Interviewer: How does an antibody grip a surface where greasy helix side chains sit beside acidic loops and strand backbone that needs hydrogen-bond partners? That is the problem at this site on a STAS/SEC14 domain-containing protein from Cytophagales.

The target sequence is: MMVSRPTRIYFENLVGSLLEHPDGYAIVQYNAGKRILTDLQAFLTHASQLLRTRSWNKILADQSAMAPFTEEESTWIKQYWLARSEQPIFGAIVLPEDVFARLSVNNLVSEAESAALTYRVFDNTIDAAAWLHTQS

The starting antibody Fv is: VH: EVQLVESGGGLVQPGGSLRLSCAASGFTLSSSYMNWVRQAPGKGLEWVGQIFSSSPNATTHYAESVKGRFTISRDDSKNSLYLQMNSLKTEDTAVYYCARGPRRTSRSKMYWGQGTTVTVSS VL: DIVMTQTPLSLSVTPGQPASISCKSSQSLRFLKGQDELNWVLQKPGQSPQRLIYEASNRDSGVPDRFSGSGSGTDFTLKISRVEAEDVGVYYCMQDLLLLTFGQGTKLEIK

Predicted structure:
Amino acid sequence: MMVSRPTRIYFENLVGSLLEHPDGYAIVQYNAGKRILTDLQAFLTHASQLLRTRSWNKILADQSAMAPFTEEESTWIKQYWLARSEQPIFGAIVLPEDVFARLSVNNLVSEAESAALTYRVFDNTIDAAAWLHTQS
Amino acid sequence: EVQLVESGGGLVQPGGSLRLSCAASGFTLSSSYMNWVRQAPGKGLEWVGQIFSSSPNATTHYAESVKGRFTISRDDSKNSLYLQMNSLKTEDTAVYYCARGPRRTSRSKMYWGQGTTVTVSS
Amino acid sequence: DIVMTQTPLSLSVTPGQPASISCKSSQSLRFLKGQDELNWVLQKPGQSPQRLIYEASNRDSGVPDRFSGSGSGTDFTLKISRVEAEDVGVYYCMQDLLLLTFGQGTKLEIK
């Protein structure tokens, strides 16, 4: 029997869309183009709230179209990320197509690597979702 | 079976122009990272540039030695990659290869064409 | 730009003997959880290049297990445990962390 439940848009702005997946994980989908810092802050604050409200610990970050993080954005994300609870979060990252965006993700995630984050990188959302399914 | 076939090489004078083609089969070019790599006579491999299309725009990057003179493009209807070379110099003399990959991670297989020879000489 | 430096630039080996090629990058090739974006590419005489190793130590499909890659960060090594006649050619290290950059190449010949 096929279970077909739609993803639901939890929040969206110019940065991207936050989707609720019926299998119990958040999809963080970035749009192309330059961002305004306050829009990014709102976007990620809502992502954190979604995980808390649903008691979820899994994120699929679709960064395929994403422009590089600026230094200011990276600094804010590190501060936000470091304030997370000690409960483990599993992050499947679909890497940006742009090489400079990939480097900005690498720099950010390498510095934010803590006991609370378990992540893996992918070229596509299918493999990313499959990996998330194997996490507790 | 993945195949890449370069063509369009030849003899050209300094300051001239030439357009190389790379015909792809066995995969969709627009969903792949494609590179041009060259090899001057008796020398090593040198990366020339890369194209990848994210809808709606293609992203291109070039080696500093060719930036402003070379342009990478593709024609999705022909599944073909192109290298437009302008203001050619004698140091551009090389065998030019098109290559598929690596993708955003290195895990995907790389494929290479057989190469086409460009000679820039008076 | 990331500079890749290979040593030696040429190598002459008796069949059946081991060979070792070093590659050093001007900056760390470490991506995320210690994935090193370093590849080894072989160009046999008269042929197009072919990749042998990706992510520093993983063999591509069809590559004999006598080829092995090791190292991390900025220092990498390709080893051939027992050189065979078909192994002649030029070996390049290639980074794919930031676009692509090749080392100068190491020409392997049989004595």

Designer: The structures and binding changes here are all computed by a model, not measured. Numbering is sequential along each chain, and antibody residues are marked heavy or light. At the start, heavy Y33, F52 and R104 gather around target E97, while light CDR1 lies against target N106, V109 and Y119. Light CDR3 covers target V99, F100 and L103. Each candidate is compared with the baseline, the best design so far.

Interviewer: What does light Q35→F do in CDR1?

Designer: It is predicted to be tolerated, with essentially no change, so the baseline stays. The glutamine only grazes target V121, and the phenylalanine finds no lasting partner. There seems to be little to lose here, and nothing is gained.

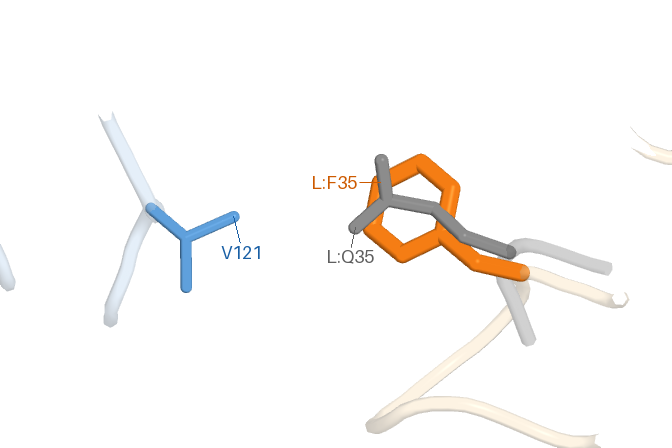
Light Q35→F is shown near target V121, with the old side chain gray, the new one orange and the target's residues blue. Only one of the repeated predictions is pictured each time, with dashes for its possible hydrogen bonds; the text follows the consensus of the predictions, so the two can differ.

Interviewer: And heavy F52→K, in CDR2?

Designer: That is predicted to be damaging, and the phenylalanine stays. Its ring rests against target E97. Lysine might seem a natural partner for that acid, but this candidate cannot be placed reliably on the target. Losing a broad packing surface is one possible explanation.

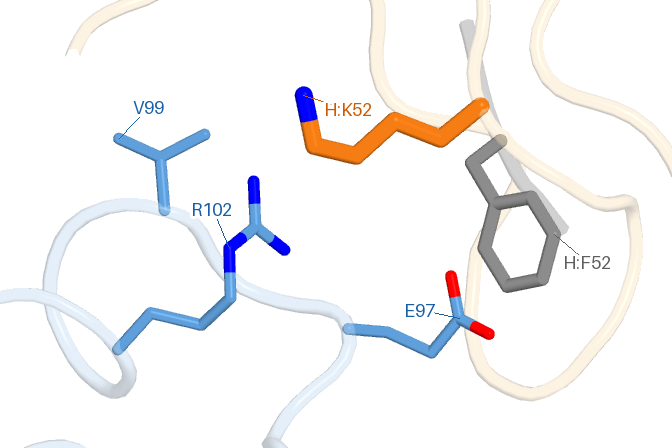
Heavy F52→K is shown with target E97, V99 and R102.

Interviewer: What about heavy Y33→R + heavy R107→V + light K33→M, across three loops?

Designer: The combination is predicted to be damaging and is dropped. In the baseline, heavy Y33 hydrogen-bonds to target R102 and the E97 backbone, light K33 lies against target Y119, and heavy R107 sits near the like charge of target R120. Removing that repulsion could help, but with no dependable structure for this candidate, the three effects cannot be separated.

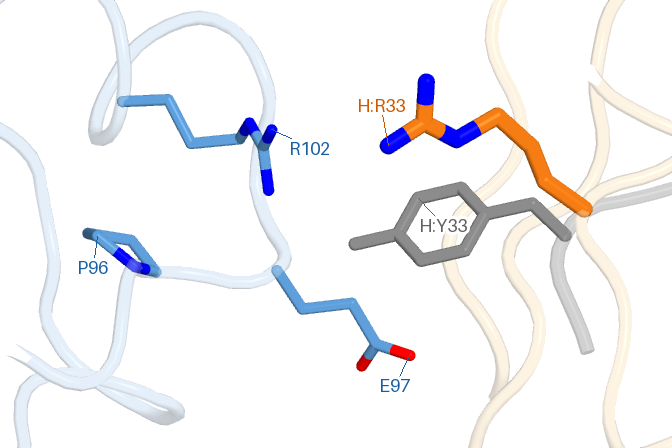
Heavy Y33→R is shown with target P96, E97 and R102.

Interviewer: How does light G34→Q fare in CDR1?

Designer: It is predicted to be strongly advantageous and becomes the baseline. Glycine has no stable contact, whereas glutamine lies against target Y119 and hydrogen-bonds to its backbone, a natural job for an amide beside a strand. Nearby, light L32 gains target V105 and a backbone bond to Y119, and light K33 bonds to the backbone of target V109. Both give up packing against Y119, which suggests that the loop settles differently.

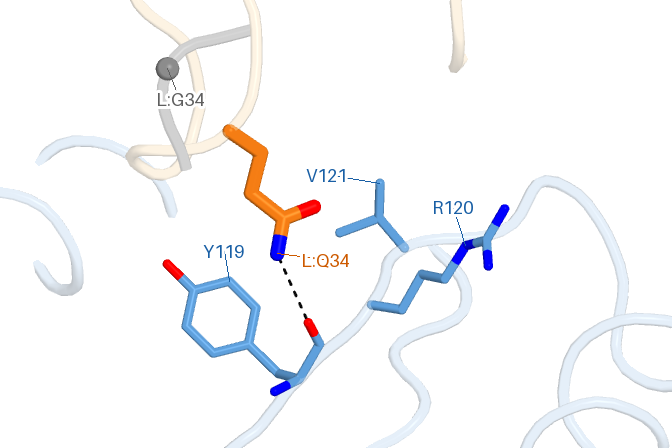
Light G34→Q is shown with target Y119, R120 and V121.

Interviewer: In the same loop, what happens with light L32→F?

Designer: The prediction is severely damaging, so leucine remains. It nestles among target V105, N106, V109 and V121. Phenylalanine keeps those contacts and adds L95 and Y119, yet light R30, light K33 and heavy R104 each lose a hydrogen bond to the target. The larger ring probably fits only by displacing its neighbours.

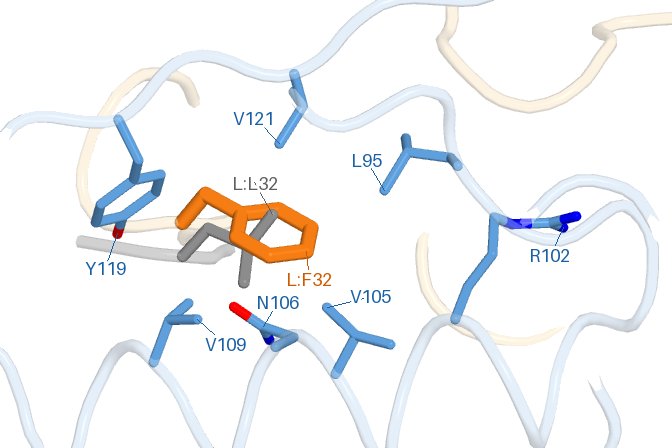
Light L32→F is shown with target residues including L95, V105, N106, V109 and V121.

Interviewer: And next door, light F31→L?

Designer: This mutation is predicted to be advantageous and is carried forward. Phenylalanine touches target L95, R102 and N106, while leucine keeps only N106, and heavy Y33 loses its bond to R102. However, light L32 now reaches target L95. The smaller side chain may let its neighbour seat more snugly.

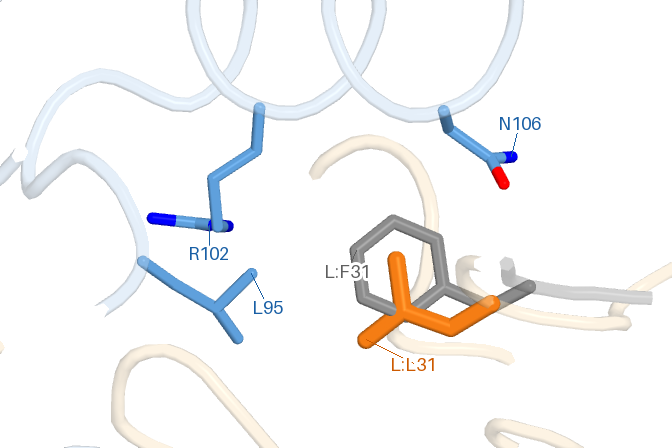
Light F31→L is shown with target L95, R102 and N106.

Interviewer: What comes of heavy S108→T, in CDR3?

Designer: It is predicted to be tolerated but neutral, leaving the baseline as it is. Serine makes no persistent contact, and threonine merely brushes target D123. An extra methyl group at the rim apparently matters little.

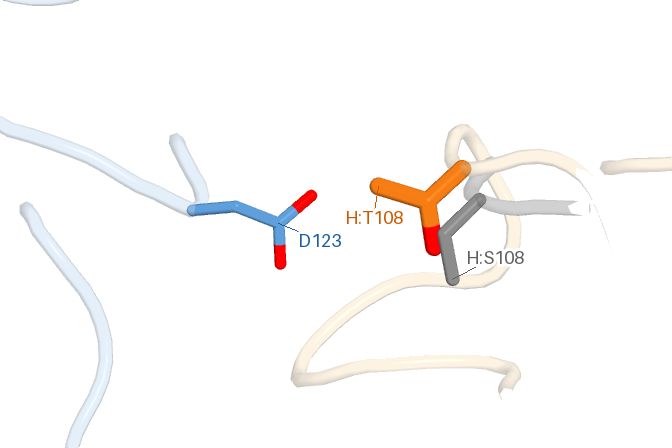
Heavy S108→T is shown near target D123.

Interviewer: Back in CDR1, what about light K33→N?

Designer: It is predicted to be highly damaging, and lysine is retained. In the baseline, it lies along target V109 and S110 and hydrogen-bonds to the backbones of V109 and A112. Asparagine bonds to target Y119 instead, while light L31 loses N106 and light L32 loses L95. The shorter side chain may be unable to reach the helix end, letting the loop shift toward the strand.

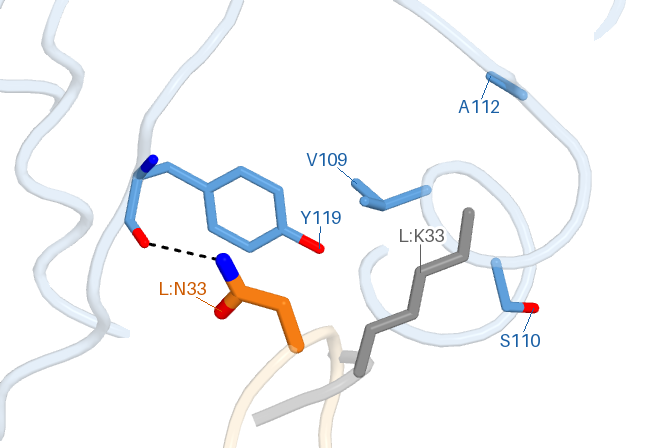
Light K33→N is shown with target V109, S110, A112 and Y119.

Interviewer: How about heavy R103→P + heavy T105→I + light L31→F, pairing CDR3 mutations with a reversion?

Designer: Together they are predicted to be damaging, so none is kept. Proline removes only marginal contacts. Isoleucine trades the threonine's hydrogen bonds to target D123 for added packing against L95, V121 and F122. Light F31 regains target L95 as light L32 loses it, and heavy R104 loses its bond to target S64. The added grease may not repay the lost polar contacts, though the reversion alone could explain the decline.

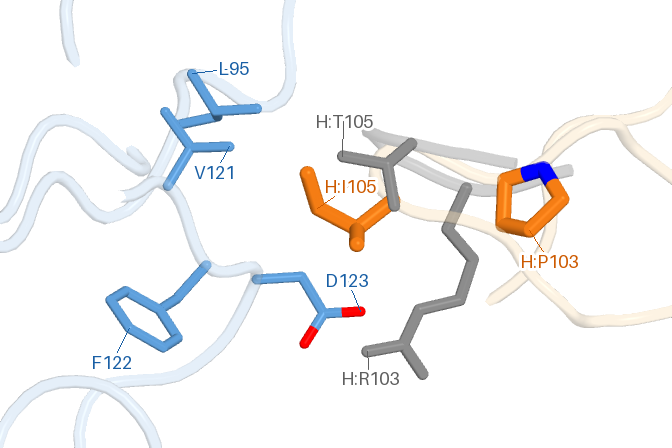
Heavy T105→I + heavy R103→P are shown with target L95, V121, F122 and D123.

Interviewer: What does light Q34→F do?

Designer: A strongly damaging effect is predicted, and glutamine stays. The ring leans on target R120, giving up both the packing and the backbone hydrogen bond at Y119. Light L32 also loses target L95. Since glycine and phenylalanine both trail glutamine, this position seems to need reach with a polar tip.

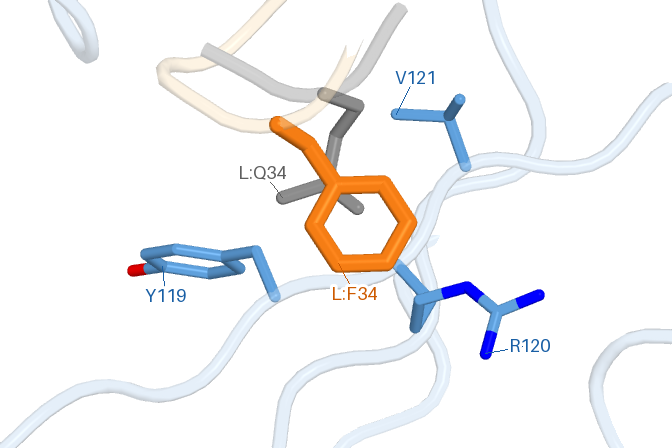
Light Q34→F is shown with target Y119, R120 and V121.

Interviewer: And heavy R104→K + light Q34→N + light L98→V, involving both CDR3 loops and light CDR1?

Designer: Although each swap is conservative, the set is predicted to be very damaging and is discarded. Lysine keeps the arginine's hydrogen bonds to target S64, L95 and D123 but loses its packing against R102. Asparagine bonds to the backbones of target Y119 and V121 without packing against Y119, and valine picks up L103. Light L32 again loses L95. These modest shifts do not readily explain so large a drop.

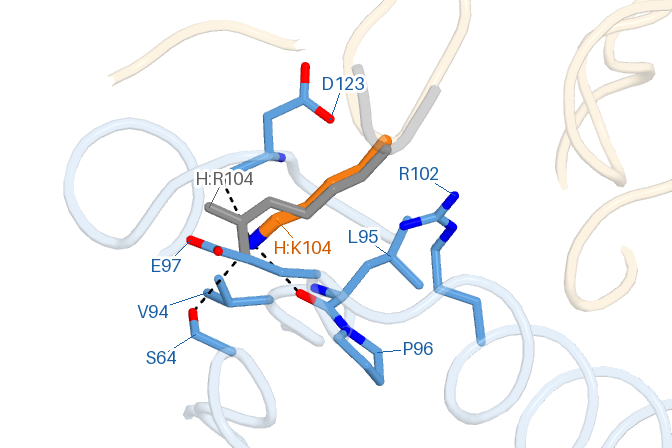
Heavy R104→K is shown with target residues including S64, L95, E97, R102 and D123.

Interviewer: What happens with heavy S32→Y + heavy R104→W + light L97→F?

Designer: This candidate is predicted to be damaging, and the baseline holds. Heavy position 32, in CDR1, makes no regular contact either way. Light F97, in CDR3, settles against target L103 and N106. Tryptophan packs against target L95, R102, F122 and D123 but makes none of the arginine's hydrogen bonds. That loss is a plausible cause, though it is not isolated.

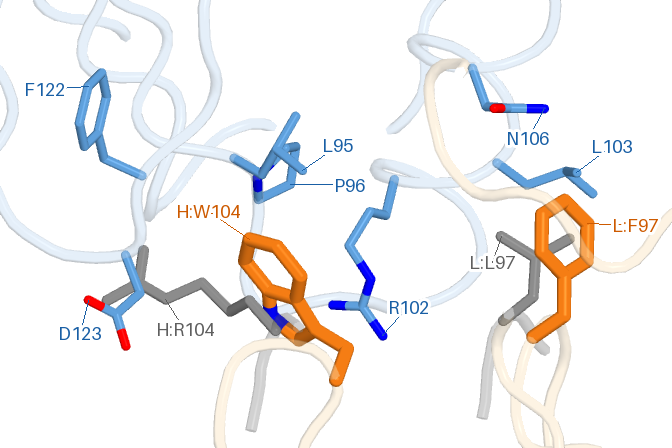
Heavy R104→W + light L97→F are shown with target residues including L95, R102, L103, N106 and D123.

Interviewer: What about heavy Y33→A + light Q34→W + light L97→H?

Designer: It is predicted to be severely damaging and goes no further. It removes the side chains that bond to the backbones of target E97 and Y119, along with a leucine that hardly reaches the target. No trustworthy arrangement emerges, so what the replacements do is unknown.

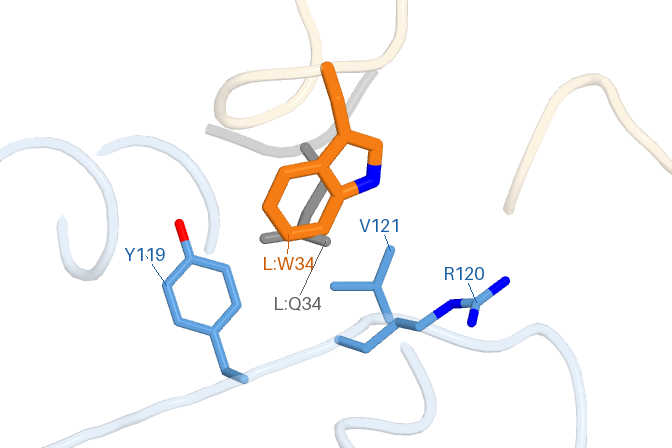
Light Q34→W is shown with target Y119, R120 and V121.

Interviewer: And heavy S53→R + light L97→F + light L98→G, in heavy CDR2 and light CDR3?

Designer: These are predicted to be advantageous together, and all three enter the baseline. Where serine has no regular partner, arginine forms a salt bridge with target E97 and hydrogen-bonds to the S64 and A65 backbones. Light F97 turns a glancing contact into packing against target L103 and N106, while light G98 stays peripheral. Heavy R103 also pairs with target E97, and heavy H61 trades packing against V99 for a bond to D98. Positive charge plausibly suits this acidic loop, but no single mutation can take the credit.

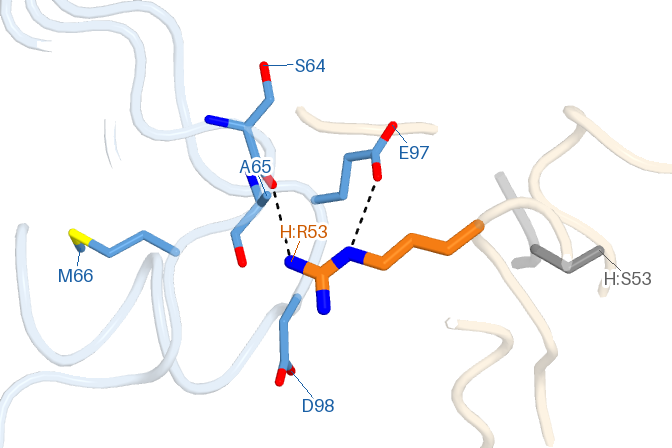
Heavy S53→R is shown with target S64, A65, M66, E97 and D98.

Interviewer: Which design comes out best overall?

Designer: The one carrying heavy S53→R + light F31→L + light G34→Q + light L97→F + light L98→G. Its interface is confidently modelled, and its predicted binding is far better than the starting design's.

Its sequence is: VH: EVQLVESGGGLVQPGGSLRLSCAASGFTLSSSYMNWVRQAPGKGLEWVGQIFRSSPNATTHYAESVKGRFTISRDDSKNSLYLQMNSLKTEDTAVYYCARGPRRTSRSKMYWGQGTTVTVSS VL: DIVMTQTPLSLSVTPGQPASISCKSSQSLRLLKQQDELNWVLQKPGQSPQRLIYEASNRDSGVPDRFSGSGSGTDFTLKISRVEAEDVGVYYCMQDFGLLTFGQGTKLEIK

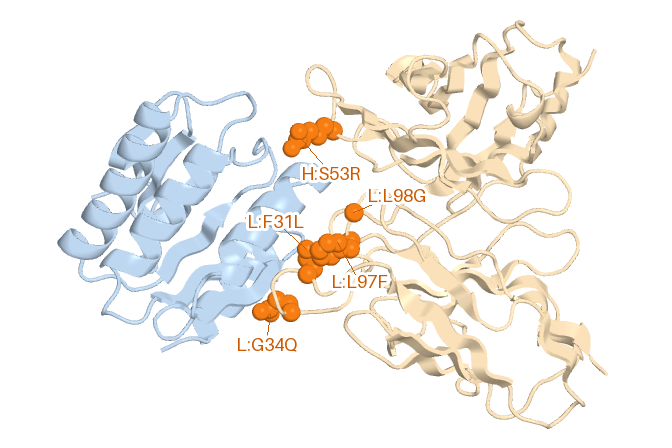
The whole final complex is shown with the target pale blue, the binder pale orange and the side chains that differ from the start as orange spheres.

Interviewer: So what does this target want from a binder?

Designer: Around target E97 and D123, the predictions favor positive charge and hydrogen bonding, supplied by heavy R53, R103, R104 and T105, with the aromatic heavy Y33 and F52 alongside. Along the target helix, they favor hydrophobic side chains of fitting size: leucines at light 31, 32 and 99, and light F97 in the company of light G98. Light 33 and 34 do best with long, polar-tipped lysine and glutamine, although in the final model these show packing rather than their earlier hydrogen bonds.

The predictions argue against phenylalanine at light 31, 32 or 34, asparagine at light 33 and lysine at heavy 52. Replacing heavy R104 also looks risky, though that evidence comes only from combinations. Above all, they discourage bulk that adds contacts at the expense of nearby hydrogen bonds.